The target is the YjbR protein from Sphingomonas.

Target sequence: MSLNWDAVIAFGLTLPDVEFSSHYGAPALKTNGRAFLSPSREAGSFCLHIGKDMVEMLMETDPDTYWQTPHYVGWAGLLVRYDTPDPERVLATIRHARDWAASQPKPRPRTRKA

Starting minibinder: LERLLDALRNWRNYSEEQIIDAFDEVKESGEFERLSVDELLDLGVGLVEVDNAEGGYSDEAKIIERLIRAREAAARQ

Structure prediction before any mutation:
Amino acid sequence: MSLNWDAVIAFGLTLPDVEFSSHYGAPALKTNGRAFLSPSREAGSFCLHIGKDMVEMLMETDPDTYWQTPHYVGWAGLLVRYDTPDPERVLATIRHARDWAASQPKPRPRTRKA
Amino acid sequence: LERLLDALRNWRNYSEEQIIDAFDEVKESGEFERLSVDELLDLGVGLVEVDNAEGGYSDEAKIIERLIRAREAAARQ
Repeated sequence: MSLNWDAVIAFGLTLPDVEFSSHYGAPALKTNGRAFLSPSREAGSFCLHIGKDMVEMLMETDPDTYWQTPHYVGWAGLLVRYDTPDPERVLATIRHARDWAASQPKPRPRTRKA
Repeated sequence: LERLLDALRNWRNYSEEQIIDAFDEVKESGEFERLSVDELLDLGVGLVEVDNAEGGYSDEAKIIERLIRAREAAARQ
């Protein structure tokens, strides 16, 4: 099995309560009003938002697949390489990211108007 | 800049108004035009992450994303 953007999007859309949406002008998958899967600036990777504990565990156990740029250190954003020895784990990680987003408080509506 | 980034990392301790006011202060001073790409990325990641977690900062995140894209476009010429 090989992964690419189309494959990770297709898999994410099989998960419960997931919608394809816009996230700051880029395509993303959302649940519970939260983006959990989005494109990355870094070639060969996509971005998951998955919770800090999972970010640390994934990077510790497979740093060749899971990584962060310095700008993401301390945040929930995680880069995931398509070229991985364990694509099935990446799919499971996508599912975990979706479940994490669904378990979080719903984001509040904007109160300030332009 | 550092006050705004600190507010974003500690967003649970600040109101939406406080964070937006800090953002607008930096924007109105013209400081965004002087920031490096790395500084803009720090700010952009923080805004996107807090907006994704709490909501309410999509306009601010878009402003920074636009500046980053403009810098990237200039670098390719």

All structures and binding outcomes here are computational predictions, and none has been measured.

Q: What happens when the binder takes V48→E, E49→M and E54→R, all in helix 3?

A: Together they are predicted to strengthen binding, and this design becomes the baseline. M49 gives up glutamate's hydrogen bonds to target H49 and G77 and nestles among target H49, Y72, W75 and A76, a largely aromatic patch that probably suits a flexible, nonpolar chain. E48 keeps valine's contact with target Y24, reaches H49 and hydrogen-bonds to H23. R54 loses a salt bridge and packing with target R108 but keeps the backbone hydrogen bond. No single substitution can be credited.

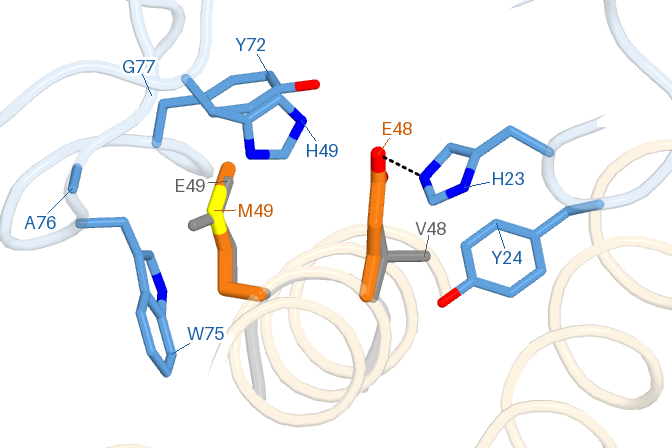
E49→M and V48→E near target H23, Y24, H49, Y72 and W75, with old side chains gray, new ones orange and target residues blue. Dashes in these pictures mark polar contacts in a single prediction; a bond that most other predictions lack is treated as absent in the text.

Q: What does A53→S do in helix 3?

A: Predicted binding is about the same, so the baseline stays. Both residues hydrogen-bond to target R34 through their backbone, which may explain why the hydroxyl matters little.

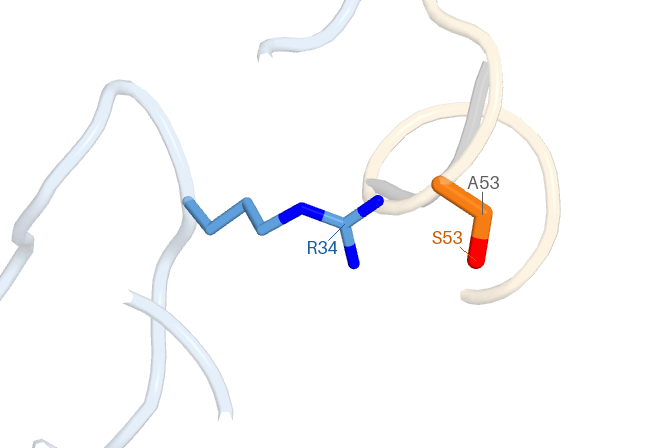
A53→S beside target R34.

Q: How about I20→P in helix 2, with E65→K and R69→I in helix 4?

A: This variant is expected to be a much weaker binder, and it cannot be placed reliably on the target. In the baseline, I20 rests against target R112, E65 pairs with target R41, and R69 grazes target Y24 and G25. Proline may disrupt the helix, and lysine may repel R41.

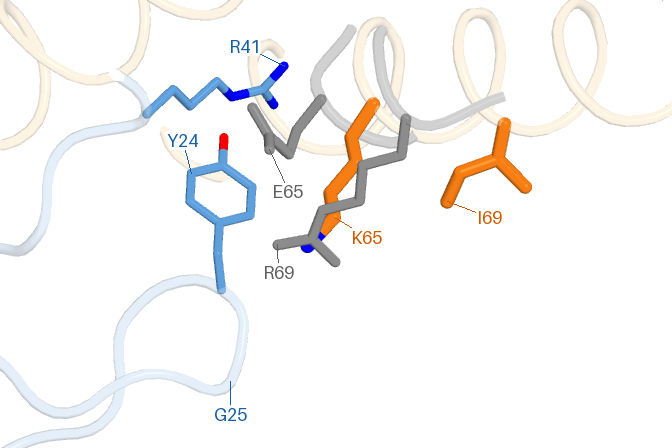
E65→K and R69→I near target Y24, G25 and R41.

Q: What follows from A61→I in helix 4?

A: It is predicted to weaken binding greatly. A61 sits against target Y24. The variant's position is uncertain, but a bulky, branched side chain probably lacks room there.

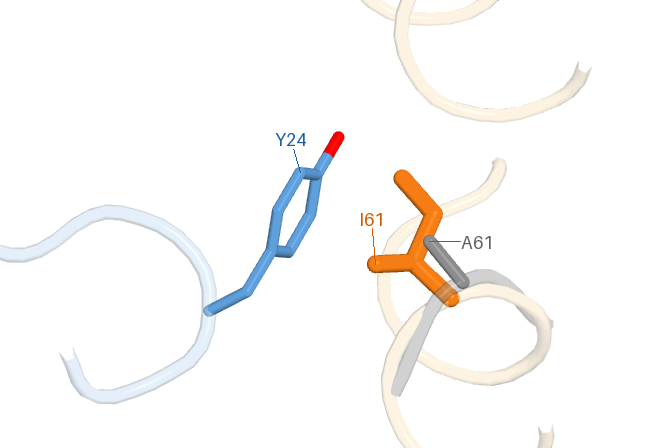
A61→I beside target Y24, overlaid on the baseline's pose.

Q: How does the binder fare with D38→Q in helix 3, G56→Y in the following loop and A61→F?

A: It is predicted to bind far worse, with no dependable docking. Before, D38 touches target H71, the G56 backbone hydrogen-bonds to target R110, and A61 meets target Y24. Crowding at 61 would agree with the previous trial, though the loop may also need glycine's flexibility.

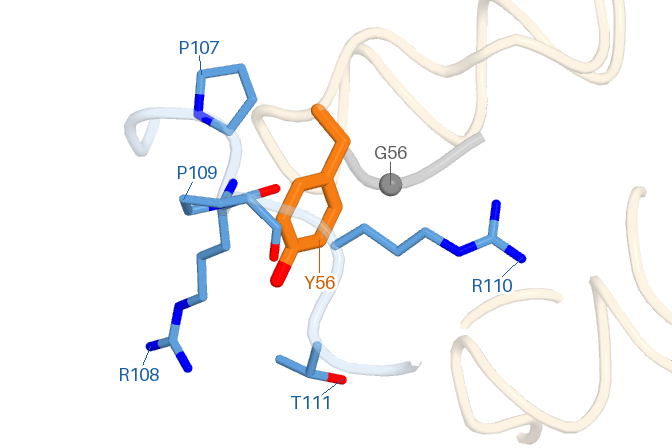
G56→Y near target P107 through T111, overlaid on the baseline's pose.

Q: What about N52→H in helix 3, plus R69→L and E72→G in helix 4?

A: A much weaker binder is expected, and its placement is unresolved. N52 fits against target R34 and A35 and hydrogen-bonds to target H49 and the A35 backbone, an arrangement a ring may not reproduce. Glycine removes the charge that pairs with target R41 and may loosen the helix. R69 has little contact to lose.

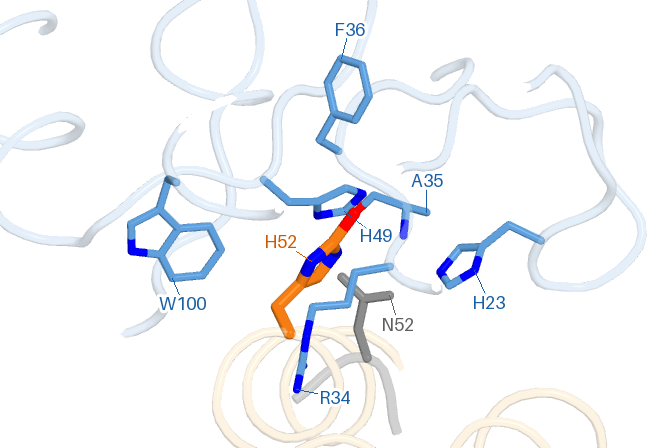
N52→H among target H23, R34, A35, F36, H49 and W100.

Q: What is the effect of E60→Q in helix 4?

A: The substitution is predicted to weaken binding sharply, leaving no trustworthy model of the complex. E60 forms a salt bridge with target R110. Glutamine is similar in size but neutral, so the charge appears to be what matters.

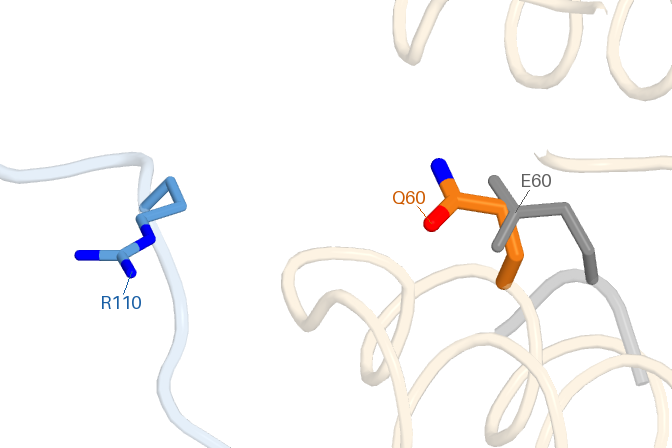
E60→Q beside target R110.

Q: And E72→D on its own?

A: This design is predicted to bind worse, and its docking is uncertain. Aspartate keeps the charge but is one carbon shorter, so it may not reach target R41 as glutamate does.

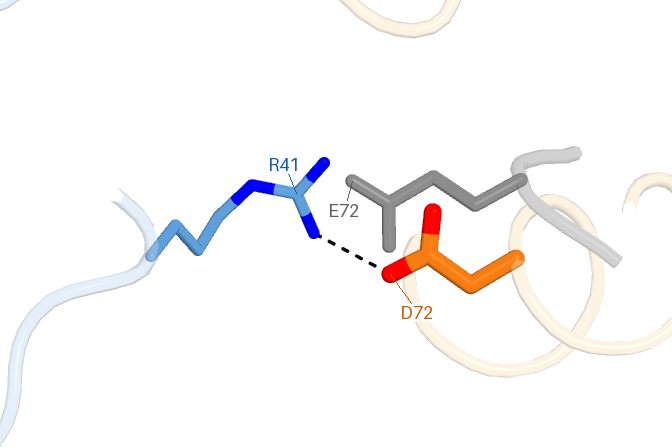
E72→D beside target R41.

Q: What do V45→P, D51→L and R54→E do in helix 3?

A: They are predicted to weaken binding severely, with no clear bound arrangement. V45 lies against target H71, Y72 and W75, and proline could distort this central helix. Leucine cannot replace D51's hydrogen bond to target Y24. Position 54, whose backbone bonds to target R108, simply regains its starting residue.

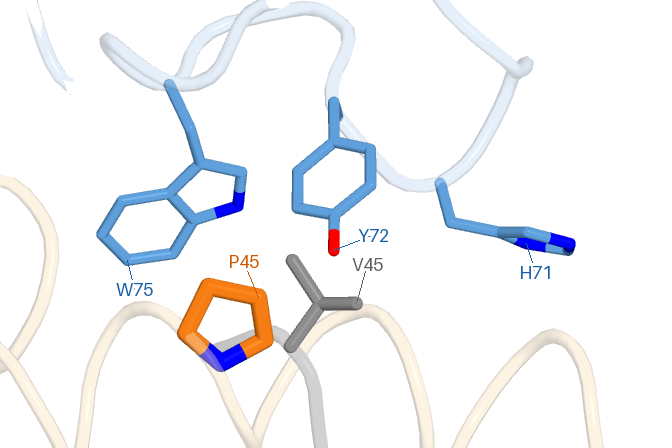
V45→P near target H71, Y72 and W75.

Q: How does the charge reversal R69→E turn out?

A: It is predicted to leave binding essentially unchanged and is not kept. R69 only brushes target Y24 and G25, and glutamate finds no lasting partner, so little seems lost or gained.

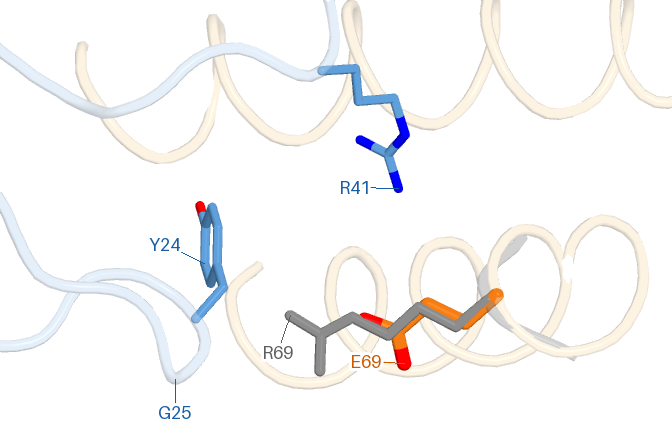
R69→E near target Y24, G25 and R41.

Q: What comes of M49→K?

A: The variant is expected to be a far weaker binder and has no reliable placement. Lysine is long and flexible like methionine, but burying its charge among target H49, Y72, W75 and A76 is probably costly.

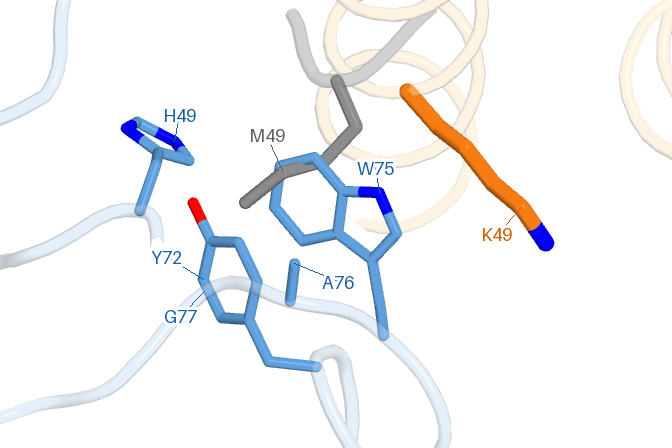
M49→K among target H49, Y72, W75, A76 and G77.

Q: What happens with R9→Y in helix 1, V50→T in helix 3 and E72→N?

A: The design is predicted to bind much worse, and its new contacts cannot be trusted. Binder R9 and V50 both lean on target W75, where a rigid ring or an added hydroxyl might fit poorly. Asparagine also forfeits the salt bridge to target R41. The trial does not separate these effects.

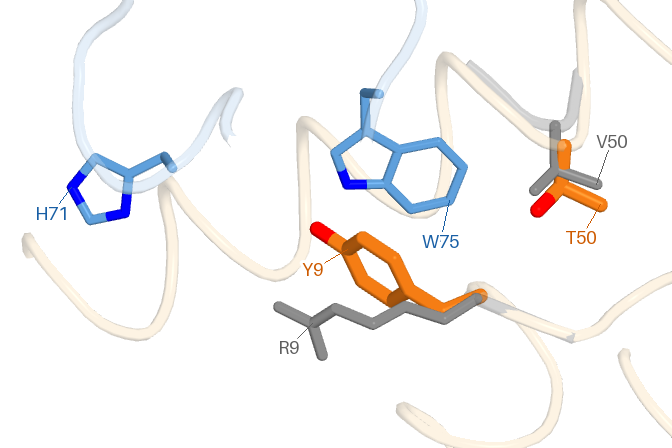
R9→Y and V50→T near target H71 and W75, overlaid on the baseline's pose.

Q: How about D42→S and D51→Y in helix 3, together with E65→L?

A: This set is predicted to weaken binding greatly, leaving the complex ill defined. It removes acids that hydrogen-bond to target H71 and Y24 and pair with target R41, respectively. Any of those losses, or tyrosine's bulk, could be responsible.

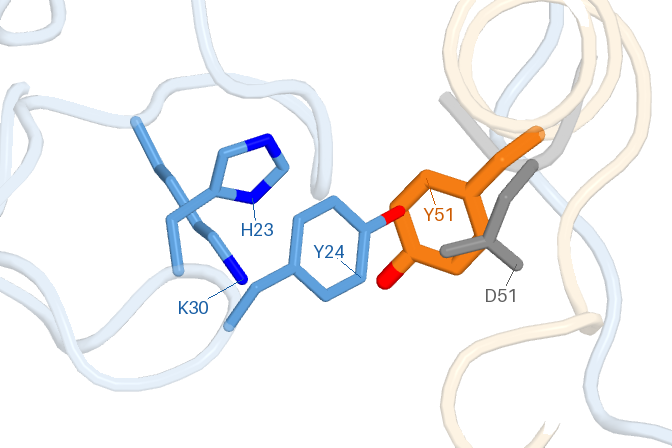
D51→Y near target H23, Y24 and K30, overlaid on the baseline's pose.

Q: What do E17→D in helix 2, A53→S in helix 3 and D59→Y in helix 4 produce?

A: The result is expected to be a much stronger binder and becomes the baseline. Where E17 hardly reaches target R112, D17 makes a salt bridge and a backbone hydrogen bond with it. Y59 exchanges aspartate's faint contact with target R110 for packing against target A114, and binder D38 gains a hydrogen bond to target H71. S53 keeps its backbone bond to target R34. Since A53→S alone changes little, the gain probably involves the other substitutions and their hold on the target's C-terminal tail.

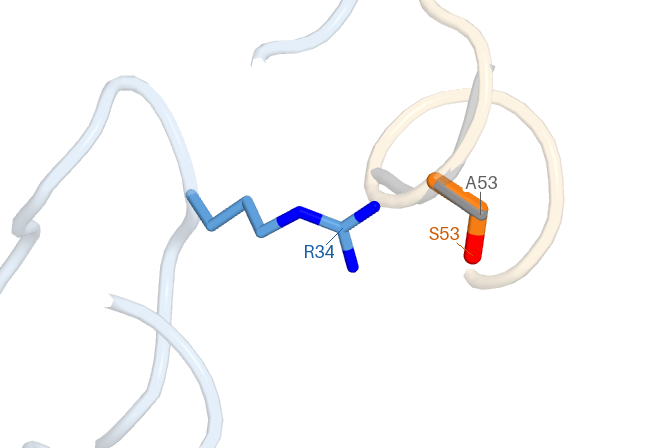
A53→S beside target R34.

Q: What does K62→M do in helix 4?

A: It is predicted to strengthen binding and is carried forward. Lysine only skims target Y24, whereas methionine settles against it, plausibly because an uncharged chain suits the aromatic ring. Binder R69 also gains a hydrogen bond to the Y24 backbone.

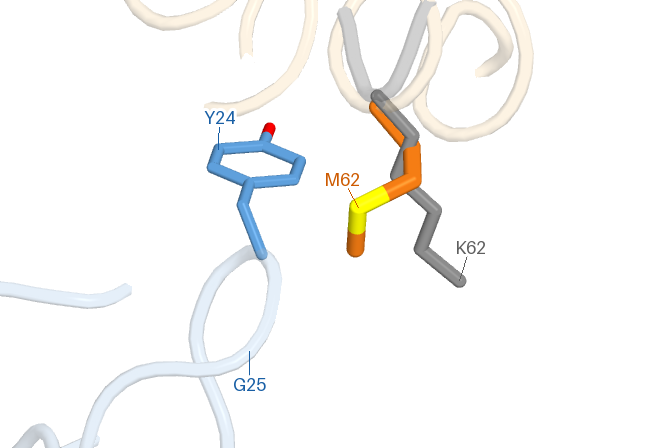
K62→M beside target Y24 and G25.

Q: How does the combination of D38→L, M49→F and R69→E fare?

A: It is predicted to bind far worse, without a credible docked structure. Leucine cannot keep D38's hydrogen bond to target H71, and phenylalanine may be too rigid for methionine's place among target H49, Y72, W75 and A76. R69→E makes little difference on the earlier baseline, but R69 now bonds to target Y24, despite lying near the like-charged target R41. The cause cannot be assigned to one substitution.

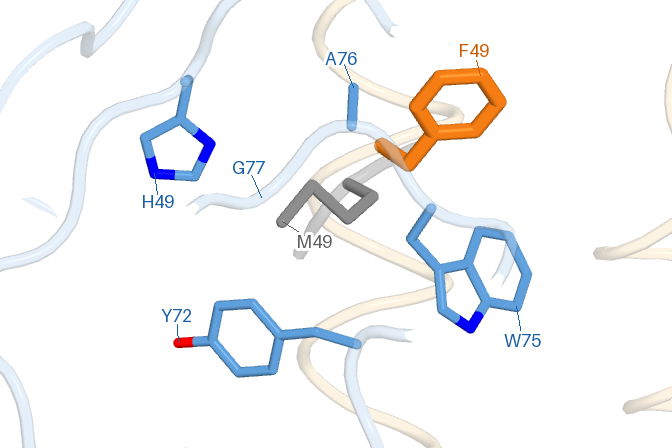
M49→F among target H49, Y72, W75, A76 and G77.

The best design carries E17→D, V48→E, E49→M, A53→S, E54→R, D59→Y and K62→M, and is predicted to bind far better than the start.

Final sequence: LERLLDALRNWRNYSEDQIIDAFDEVKESGEFERLSVDELLDLGVGLEMVDNSRGGYSYEAMIIERLIRAREAAARQ

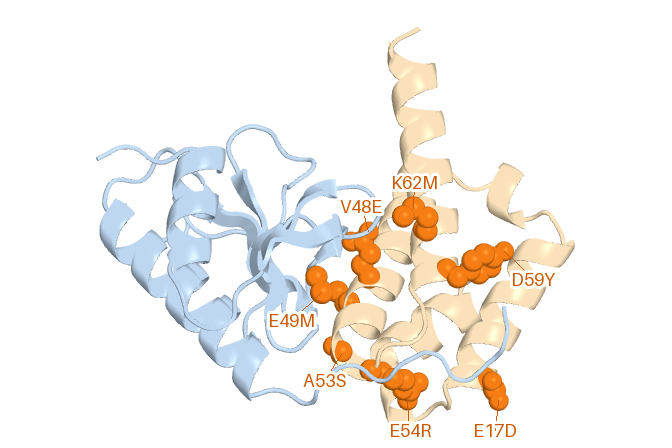
The final complex, with the target pale blue, the binder pale orange and side chains that differ from the start as orange spheres.

The predictions favor a binder with nonpolar side chains against the target's aromatic residues. Binder V45, M49 and V50 cover the patch around target W75, while a small A61 and a flexible M62 meet target Y24. Around them, binder D38 and D42 hydrogen-bond to target H71, D51 to target Y24, and N52 to target A35 and H49. Acids face the target's arginines: D17, D21 and D24 at R112, E60 at R110, and E65 and E72 at R41.

Single substitutions give the clearest guidance, favoring methionine over lysine at 49 and 62, alanine over isoleucine at 61, a negative charge at 60 and glutamate's reach at 72. Helix prolines and the loss of hydrogen-bonding side chains also look best avoided, though that evidence comes only from combined substitutions.